User: The target is an ArsR family transcriptional regulator from Pseudomonadota.

Target sequence: MAVLTENIDLAALHKSASEACSVLKVLANTDRLLLLCQMSQNEYSVRGLEELTGIKQPTLSQQLTVLRNMEMVSTRREGKQIFYRIVSMEALAIMKVLYELYCKDGKGSKGYENDN

Starting antibody Fv, numbered sequentially along each chain: VH: QVQLVQSGAEVKKPGSSVKVSCKASGGEHGNIDAGWVRQAPGQGLEWVGSVEPDEGKTNYARKFQGRVTITADKSSNIAYMELTSLRFEDTAVYYCARQLIWERPRRRGLKSVYLDVWGQGTTVTVSS VL: QSALTQPPSASGSPGQSVTISCTGTYNDIGRYKVFSWYQQHAGKVPKLMIFENFFLASGVPDRFSGSKSGNTASLTVSGLQAEDEADYYCSSYDNSLKTLVFGGGTKLTVL

In silico complex, binder last:
Amino acid sequence: MAVLTENIDLAALHKSASEACSVLKVLANTDRLLLLCQMSQNEYSVRGLEELTGIKQPTLSQQLTVLRNMEMVSTRREGKQIFYRIVSMEALAIMKVLYELYCKDGKGSKGYENDN
Amino acid sequence: QVQLVQSGAEVKKPGSSVKVSCKASGGEHGNIDAGWVRQAPGQGLEWVGSVEPDEGKTNYARKFQGRVTITADKSSNIAYMELTSLRFEDTAVYYCARQLIWERPRRRGLKSVYLDVWGQGTTVTVSS
Amino acid sequence: QSALTQPPSASGSPGQSVTISCTGTYNDIGRYKVFSWYQQHAGKVPKLMIFENFFLASGVPDRFSGSKSGNTASLTVSGLQAEDEADYYCSSYDNSLKTLVFGGGTKLTVL
Repeated sequence: MAVLTENIDLAALHKSASEACSVLKVLANTDRLLLLCQMSQNEYSVRGLEELTGIKQPTLSQQLTVLRNMEMVSTRREGKQIFYRIVSMEALAIMKVLYELYCKDGKGSKGYENDN
Repeated sequence: QVQLVQSGAEVKKPGSSVKVSCKASGGEHGNIDAGWVRQAPGQGLEWVGSVEPDEGKTNYARKFQGRVTITADKSSNIAYMELTSLRFEDTAVYYCARQLIWERPRRRGLKSVYLDVWGQGTTVTVSS
Repeated sequence: QSALTQPPSASGSPGQSVTISCTGTYNDIGRYKVFSWYQQHAGKVPKLMIFENFFLASGVPDRFSGSKSGNTASLTVSGLQAEDEADYYCSSYDNSLKTLVFGGGTKLTVL
């Protein structure tokens, strides 16, 4: 429960705003948004993500590194493959809102709705 | 699609040993990271341990240290759990399960571990 | 005696919602961060329901949901059905002991 009072802790408010801004910065990139969209549905290897999104190397690896360093995704090793999945509840919640606003009910026909 | 099939039920005397096998099949990646869980009659689930498939690093619950040996044979996709110096309270169903381990880089050393596919269980009864 | 504490029982009527809690007994910030939930019908093997605090395992109906606040995880079953009657176990990796831990289990009864 978050309560704002006349004596609110400005340091806490700034911290919360900074954390939210960090999430938004990660999402403000088309490639990262597409990758997170796929990873919200399942875990995928690097090759699987390349096939599903069409994002090629070296860009794919660069974007996955950003996502991992910002703790948006976690990794699992299986043999020589590394699998990725979304781990940020904040990012997932924002992506659901974006889906509702841009893609649900065919509203996203303006070129950013993805066929599943 | 991954299936885990365990060896059959065992009746053992106190002080003896039991070795339970767990064979993985049906998966496209082959190898599994098996974890072992037991359940005594009328009781809850209890972690026994696991072994990392590539490096052989073991993970045994404190309660079983010194009595349990968990191994895996990558060529056959069979994991084994051996429990020695059996006691009456070791009577339980022993499960193998596929262990999935996820890591977060910023929190190095923090892990998320869960068991997504379970074997049918092996009943081990320790009686005189 | 488990490091993860669950109520021993819970109940609800068909159509209601029931929430089962799972609380770490240690206040160490590094121990119990990520939870999973297992369902076990009488005489059957356990089945993964929730992993990574809130993700549904494959084939699990979306009337099951998971959440976490601090070192307390919650499993909520909405629209309760007779087949939901089972034992439910939470689990988390203890990052200090480097071992997996299960809660003591909660028997859910559908009235």

Expert: All structures and effects discussed here are computed predictions about the binding interface, not measurements.

User: What do heavy-chain Pro105→Ala and Arg106→Thr, both in CDR-H3, do in the first round?

Expert: The variant is predicted to bind more tightly and becomes the parent sequence. Pro105 rests against target Arg68, whereas alanine only grazes target Glu71. Arg106 forms a salt bridge with that glutamate, while threonine finds no lasting partner. Light-chain Phe55 also loses contact with target Ile86. These losses don't explain the gain, and neither substitution can be credited alone.

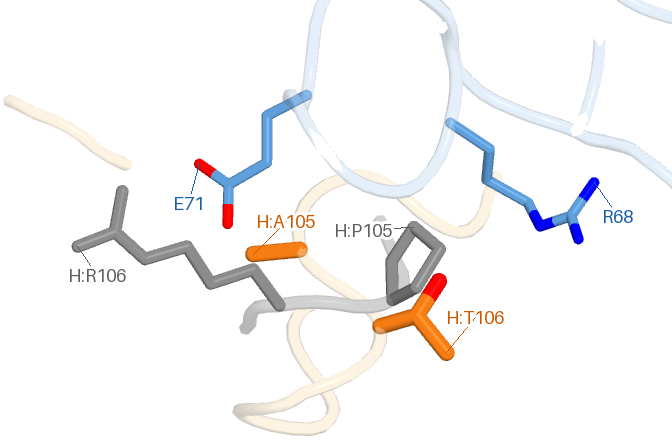
Heavy-chain Pro105→Ala and Arg106→Thr near target Arg68 and Glu71, with old side chains gray, new ones orange and target residues blue. Only one of the repeated predictions is pictured each time, with dashes for its possible hydrogen bonds; the description keeps to bonds found in a majority of the models.

User: What about heavy-chain Tyr114→Glu, in the same loop?

Expert: This substitution is predicted to stabilize the complex and is carried forward. Tyrosine only brushes target Glu43, but glutamate forms a salt bridge with target Arg85. Light-chain Glu52 now pairs with that arginine too, and light-chain Phe55 settles against target Val87. Complementing the arginine's positive charge probably accounts for the benefit.

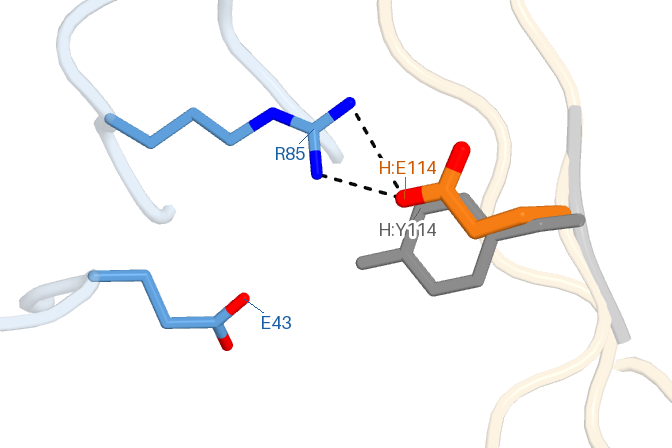
Heavy-chain Tyr114→Glu with target Glu43 and Arg85.

User: How do heavy-chain Glu28→Ser in CDR-H1 and Trp102→Asp in CDR-H3 fare together?

Expert: They are predicted to be very harmful, so the parent sequence stays. Glu28 has no persistent contact, but Trp102 lies across target Glu43 and the strand residues Ser74, Thr75, Arg76, Phe83, Tyr84 and Arg85. The variant cannot be placed reliably on the target. Trading a broad ring for a small charged group is the likely cause, though this round doesn't separate the substitutions.

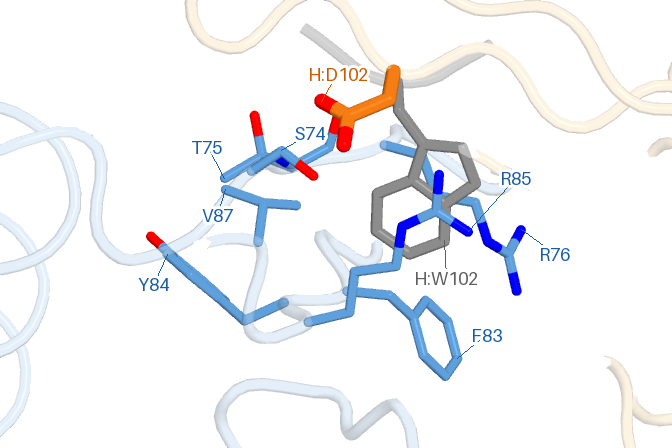
Heavy-chain Trp102→Asp, overlaid on the parent pose, with target residues including Arg76, Phe83 and Arg85.

User: And heavy-chain Trp102→Tyr alone?

Expert: It is predicted to be harmless, with no clear gain, and tryptophan is retained. Tyrosine still lies against target Glu43, Thr75, Arg76 and Arg85 and adds hydrogen bonds to Glu43 and Arg76, but gives up Ser74, Phe83 and Tyr84. The new bonds may compensate for the smaller ring.

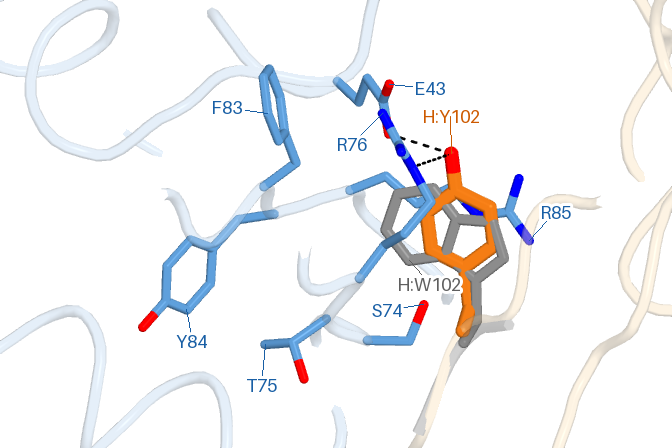
Heavy-chain Trp102→Tyr among target residues including Glu43, Thr75, Arg76 and Arg85.

User: What happens with heavy-chain His29→Phe in CDR-H1 plus light-chain Arg31→Gly in CDR-L1?

Expert: Tighter binding is predicted, and both join the parent sequence. His29 only skims target Glu78 and Gln81, and phenylalanine makes no sustained contact. Neither does light-chain position 31, before or after. However, heavy-chain Asn31 now meets target Glu78 and Gly79, and heavy-chain Ile32 also reaches Glu78. The benefit may be indirect, through loop shape, and can't be assigned to either substitution.

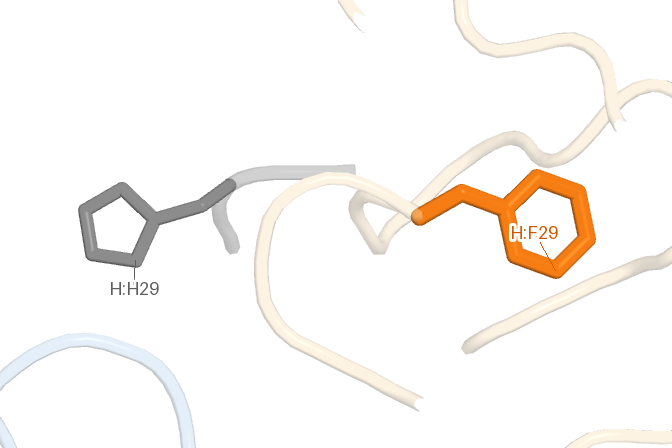
Heavy-chain His29→Phe, with the old binder overlaid on the new pose and no target residue near enough to draw.

User: How does light-chain Lys98→Asp, in CDR-L3, compare?

Expert: It is predicted to bind more weakly and is dropped. Neither side chain engages the target consistently. Heavy-chain Ile32 loses its contact with target Glu78, but the contacts offer no clear reason why this charge reversal matters.

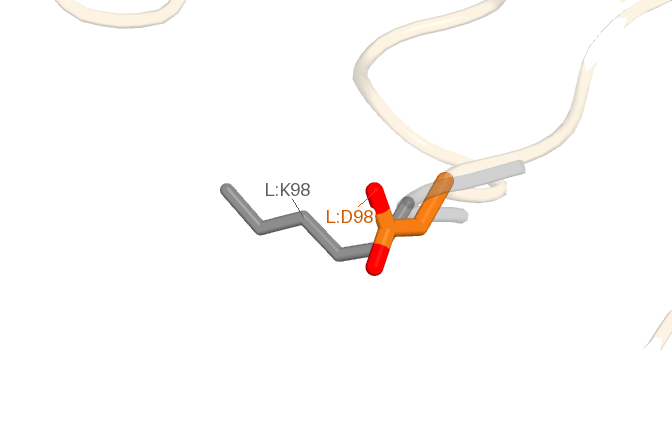
Light-chain Lys98→Asp, with no target residue close enough to show.

User: What does heavy-chain Ile32→Glu do in CDR-H1?

Expert: The substitution is predicted to destabilize the complex, so isoleucine stays. Both side chains lean on target Glu78. Glutamate adds a salt bridge with target Arg76, but also brings its negative charge close to that of Glu78. Repulsion, perhaps with the cost of shedding water from a charged group, seems to outweigh the new pairing.

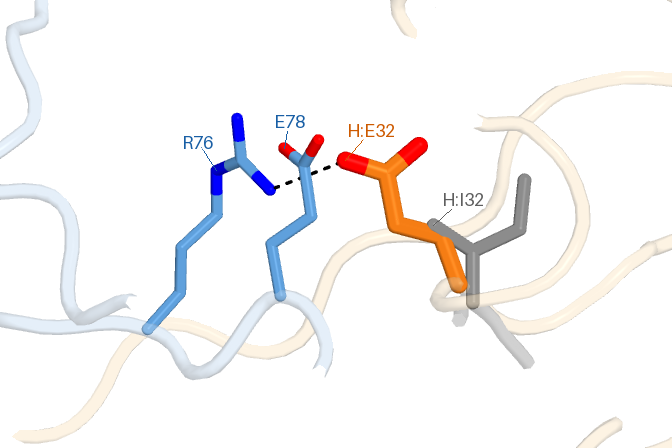
Heavy-chain Ile32→Glu beside target Arg76 and Glu78.

User: And light-chain Glu52→Trp, in CDR-L2?

Expert: Weaker binding is predicted, leaving the parent sequence unchanged. Tryptophan keeps the contact with target Val87 and reaches Ser74, but forfeits the salt bridge to Arg85. Heavy-chain Glu103 gains a backbone hydrogen bond to target Ser74 and light-chain Phe55 regains target Ile86, while heavy-chain Asn31 and Ile32 lose their contacts. A bulky, neutral ring may suit this spot less well than a small acidic group.

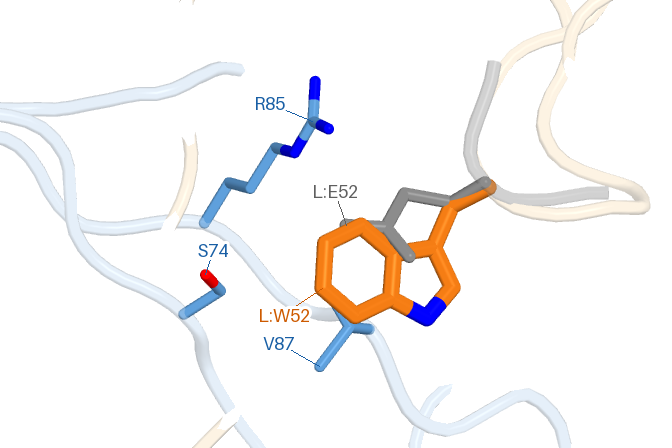
Light-chain Glu52→Trp with target Ser74, Arg85 and Val87.

User: What comes of heavy-chain Ala105→Gly in CDR-H3 with light-chain Phe55→Arg in CDR-L2?

Expert: Predicted binding is about the same, and neither is kept. Ala105, which in the current parent sits against target Arg68, gives way to a glycine with only glancing contacts. Phe55 covers target Val87, Ser88, Met89 and Leu92. Arginine keeps Leu92 and hydrogen-bonds to the backbone of target Ile86. Light-chain Phe54 also reaches Leu92, while heavy-chain Asn31 and Ile32 disengage. The gains and losses may cancel.

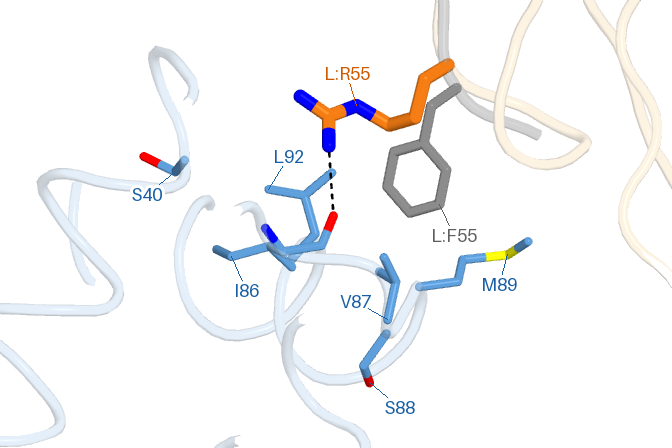
Light-chain Phe55→Arg with target residues including Ile86, Val87, Met89 and Leu92.

User: What about heavy-chain Glu114→Pro in CDR-H3 with light-chain Phe54→Tyr in CDR-L2?

Expert: This pair is predicted to destabilize the complex severely and is discarded. Either ring at light-chain position 54 contacts target Met89, but proline loses the salt bridge to target Arg85, and the contacts of heavy-chain Asn31 and Ile32 disappear. Proline removes a charge and constrains the backbone, making it the likelier cause, though its effect isn't isolated.

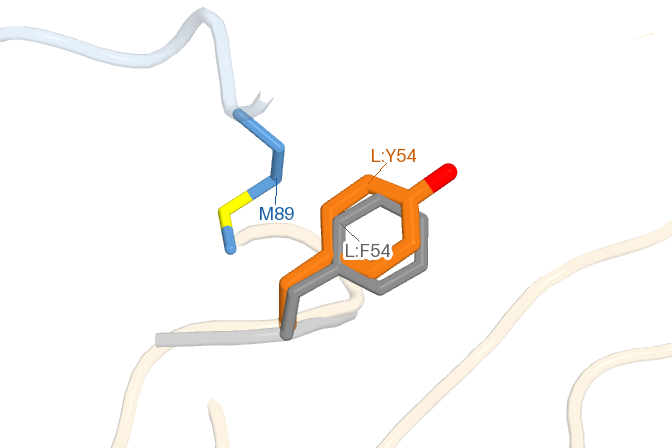
Light-chain Phe54→Tyr beside target Met89.

User: How does heavy-chain Trp102→Gln fare?

Expert: It is predicted to bind far more weakly, so tryptophan remains. In place of the ring's broad contact with the target strands, no dependable bound arrangement emerges. Since tyrosine is tolerated and glutamine is not, despite its ability to hydrogen-bond, this site appears to need an aromatic surface.

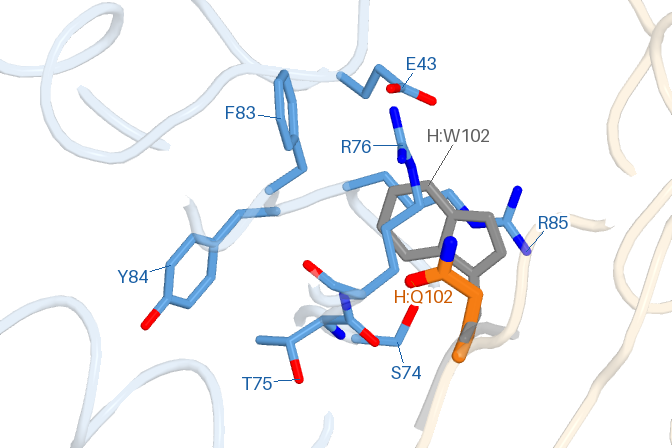
Heavy-chain Trp102→Gln, overlaid on the parent pose, with target residues including Glu43, Arg76, Phe83 and Arg85.

User: And heavy-chain Ser112→Val, in CDR-H3?

Expert: It is predicted to be neutral and isn't adopted. Both side chains only brush target Arg85, which suggests a peripheral position. Light-chain Phe55 gains target Ile86, while heavy-chain Asn31 loses target Gly79 and heavy-chain Ile32 loses target Glu78.

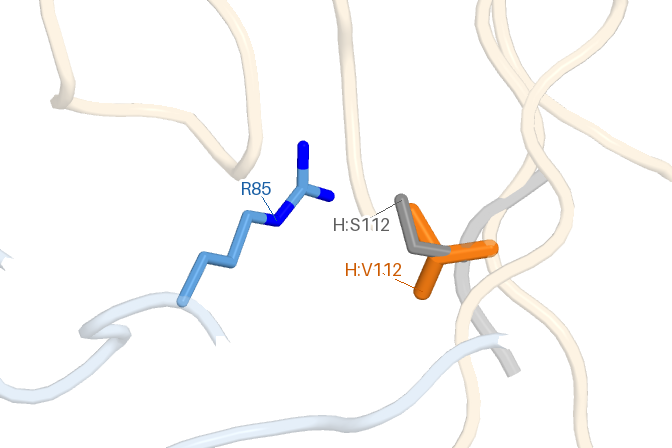
Heavy-chain Ser112→Val near target Arg85.

User: What of a round with heavy-chain Thr106→Ser in CDR-H3 and light-chain Phe51→Ile in the framework?

Expert: The complex is predicted to be about as stable, and the parent sequence stands. Serine loses threonine's close fit against target Glu71 but preserves the backbone hydrogen bond to it. Isoleucine lies against target Arg85 as phenylalanine does. Retaining those interactions may be enough.

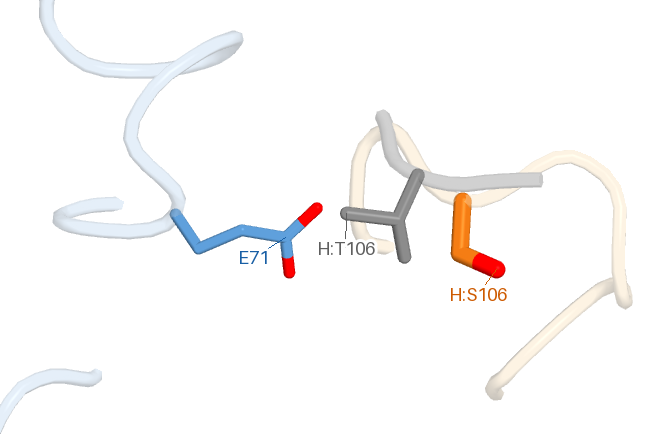
Heavy-chain Thr106→Ser beside target Glu71.

User: How about heavy-chain Ile101→Val and Ala105→Gly, both in CDR-H3?

Expert: Together they are predicted to be harmless but no help, so neither is carried forward. Valine, like isoleucine, only grazes target Thr75 and Arg76. Glycine loosens the contact with target Arg68, and heavy-chain Arg104 no longer nestles against target Glu71. Those contacts seem to contribute little.

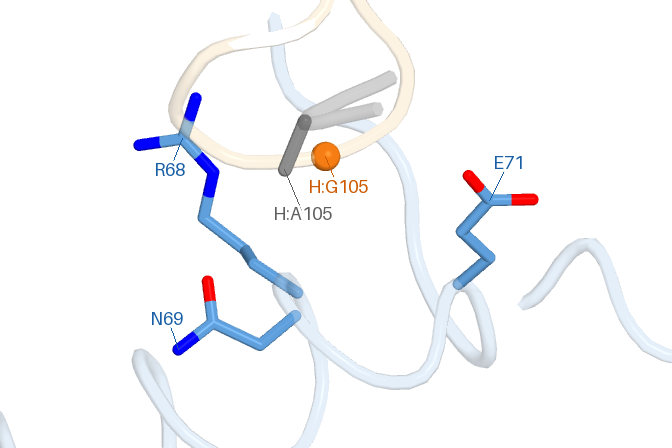
Heavy-chain Ala105→Gly with target Arg68, Asn69 and Glu71.

User: What do heavy-chain Asn31→Thr in CDR-H1 and light-chain Glu52→Asp in CDR-L2 do?

Expert: The variant is predicted to bind about as tightly, and the parent sequence is kept. Threonine preserves asparagine's contacts with target Glu78 and Gly79. The shorter aspartate only skims target Arg85 and Val87, losing the salt bridge, and heavy-chain Arg104 again loses its close fit with target Glu71. The bridge thus looks dispensable here, so tryptophan's earlier penalty at light-chain position 52 may reflect bulk or the loss of nearby negative charge.

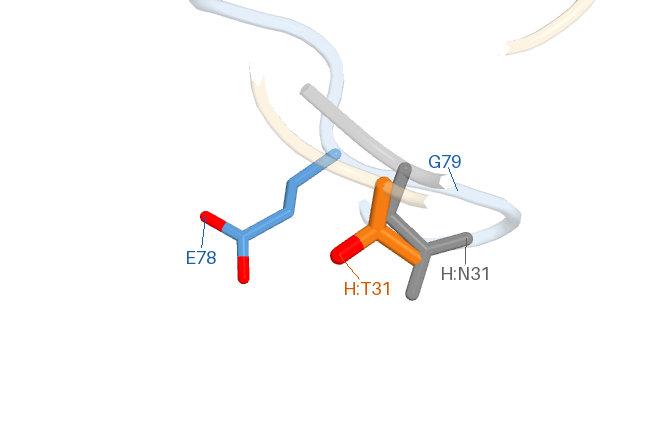
Heavy-chain Asn31→Thr with target Glu78 and Gly79.

User: Which design is best overall?

Expert: It carries heavy-chain His29→Phe, Pro105→Ala, Arg106→Thr and Tyr114→Glu, plus light-chain Arg31→Gly. It is predicted to bind far more tightly than the starting antibody, with moderate confidence in the modelled interface.

Final sequence: VH: QVQLVQSGAEVKKPGSSVKVSCKASGGEFGNIDAGWVRQAPGQGLEWVGSVEPDEGKTNYARKFQGRVTITADKSSNIAYMELTSLRFEDTAVYYCARQLIWERATRRGLKSVELDVWGQGTTVTVSS VL: QSALTQPPSASGSPGQSVTISCTGTYNDIGGYKVFSWYQQHAGKVPKLMIFENFFLASGVPDRFSGSKSGNTASLTVSGLQAEDEADYYCSSYDNSLKTLVFGGGTKLTVL

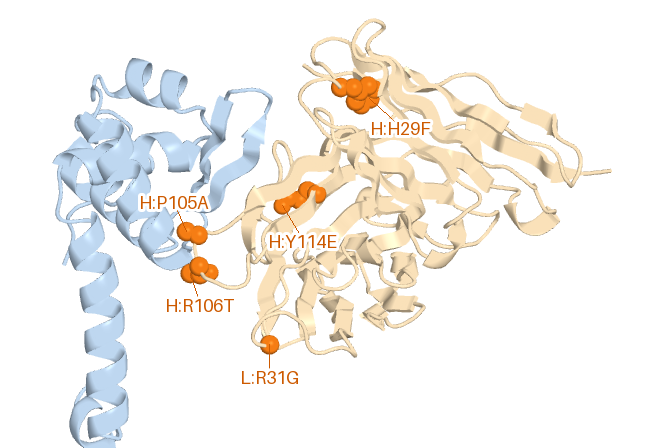
The whole final complex, with the target pale blue, the binder pale orange and side chains that differ from the start as orange spheres.

User: What does this target want from a binder?

Expert: The predictions favor an aromatic ring, tryptophan or tyrosine, at heavy-chain position 102 against the target strands, and glutamate at heavy-chain position 114 paired with target Arg85. Beside that arginine, light-chain position 52 suits an acidic residue and light-chain position 51 a hydrophobic one. Heavy-chain Glu103 and Thr106 add backbone hydrogen bonds to target Thr75 and Glu71, respectively, and heavy-chain Arg104 forms a salt bridge with the latter.

The edges appear more tolerant. Small residues suit heavy-chain positions 105 and 106. Light-chain Phe54 and Phe55 cover the patch around target Met89 and Leu92, although arginine can replace Phe55 in a paired substitution.

The predictions argue against small polar residues at heavy-chain position 102, a negative charge at heavy-chain position 32 beside target Glu78, tryptophan at light-chain position 52, aspartate at light-chain position 98 and, probably, proline at heavy-chain position 114.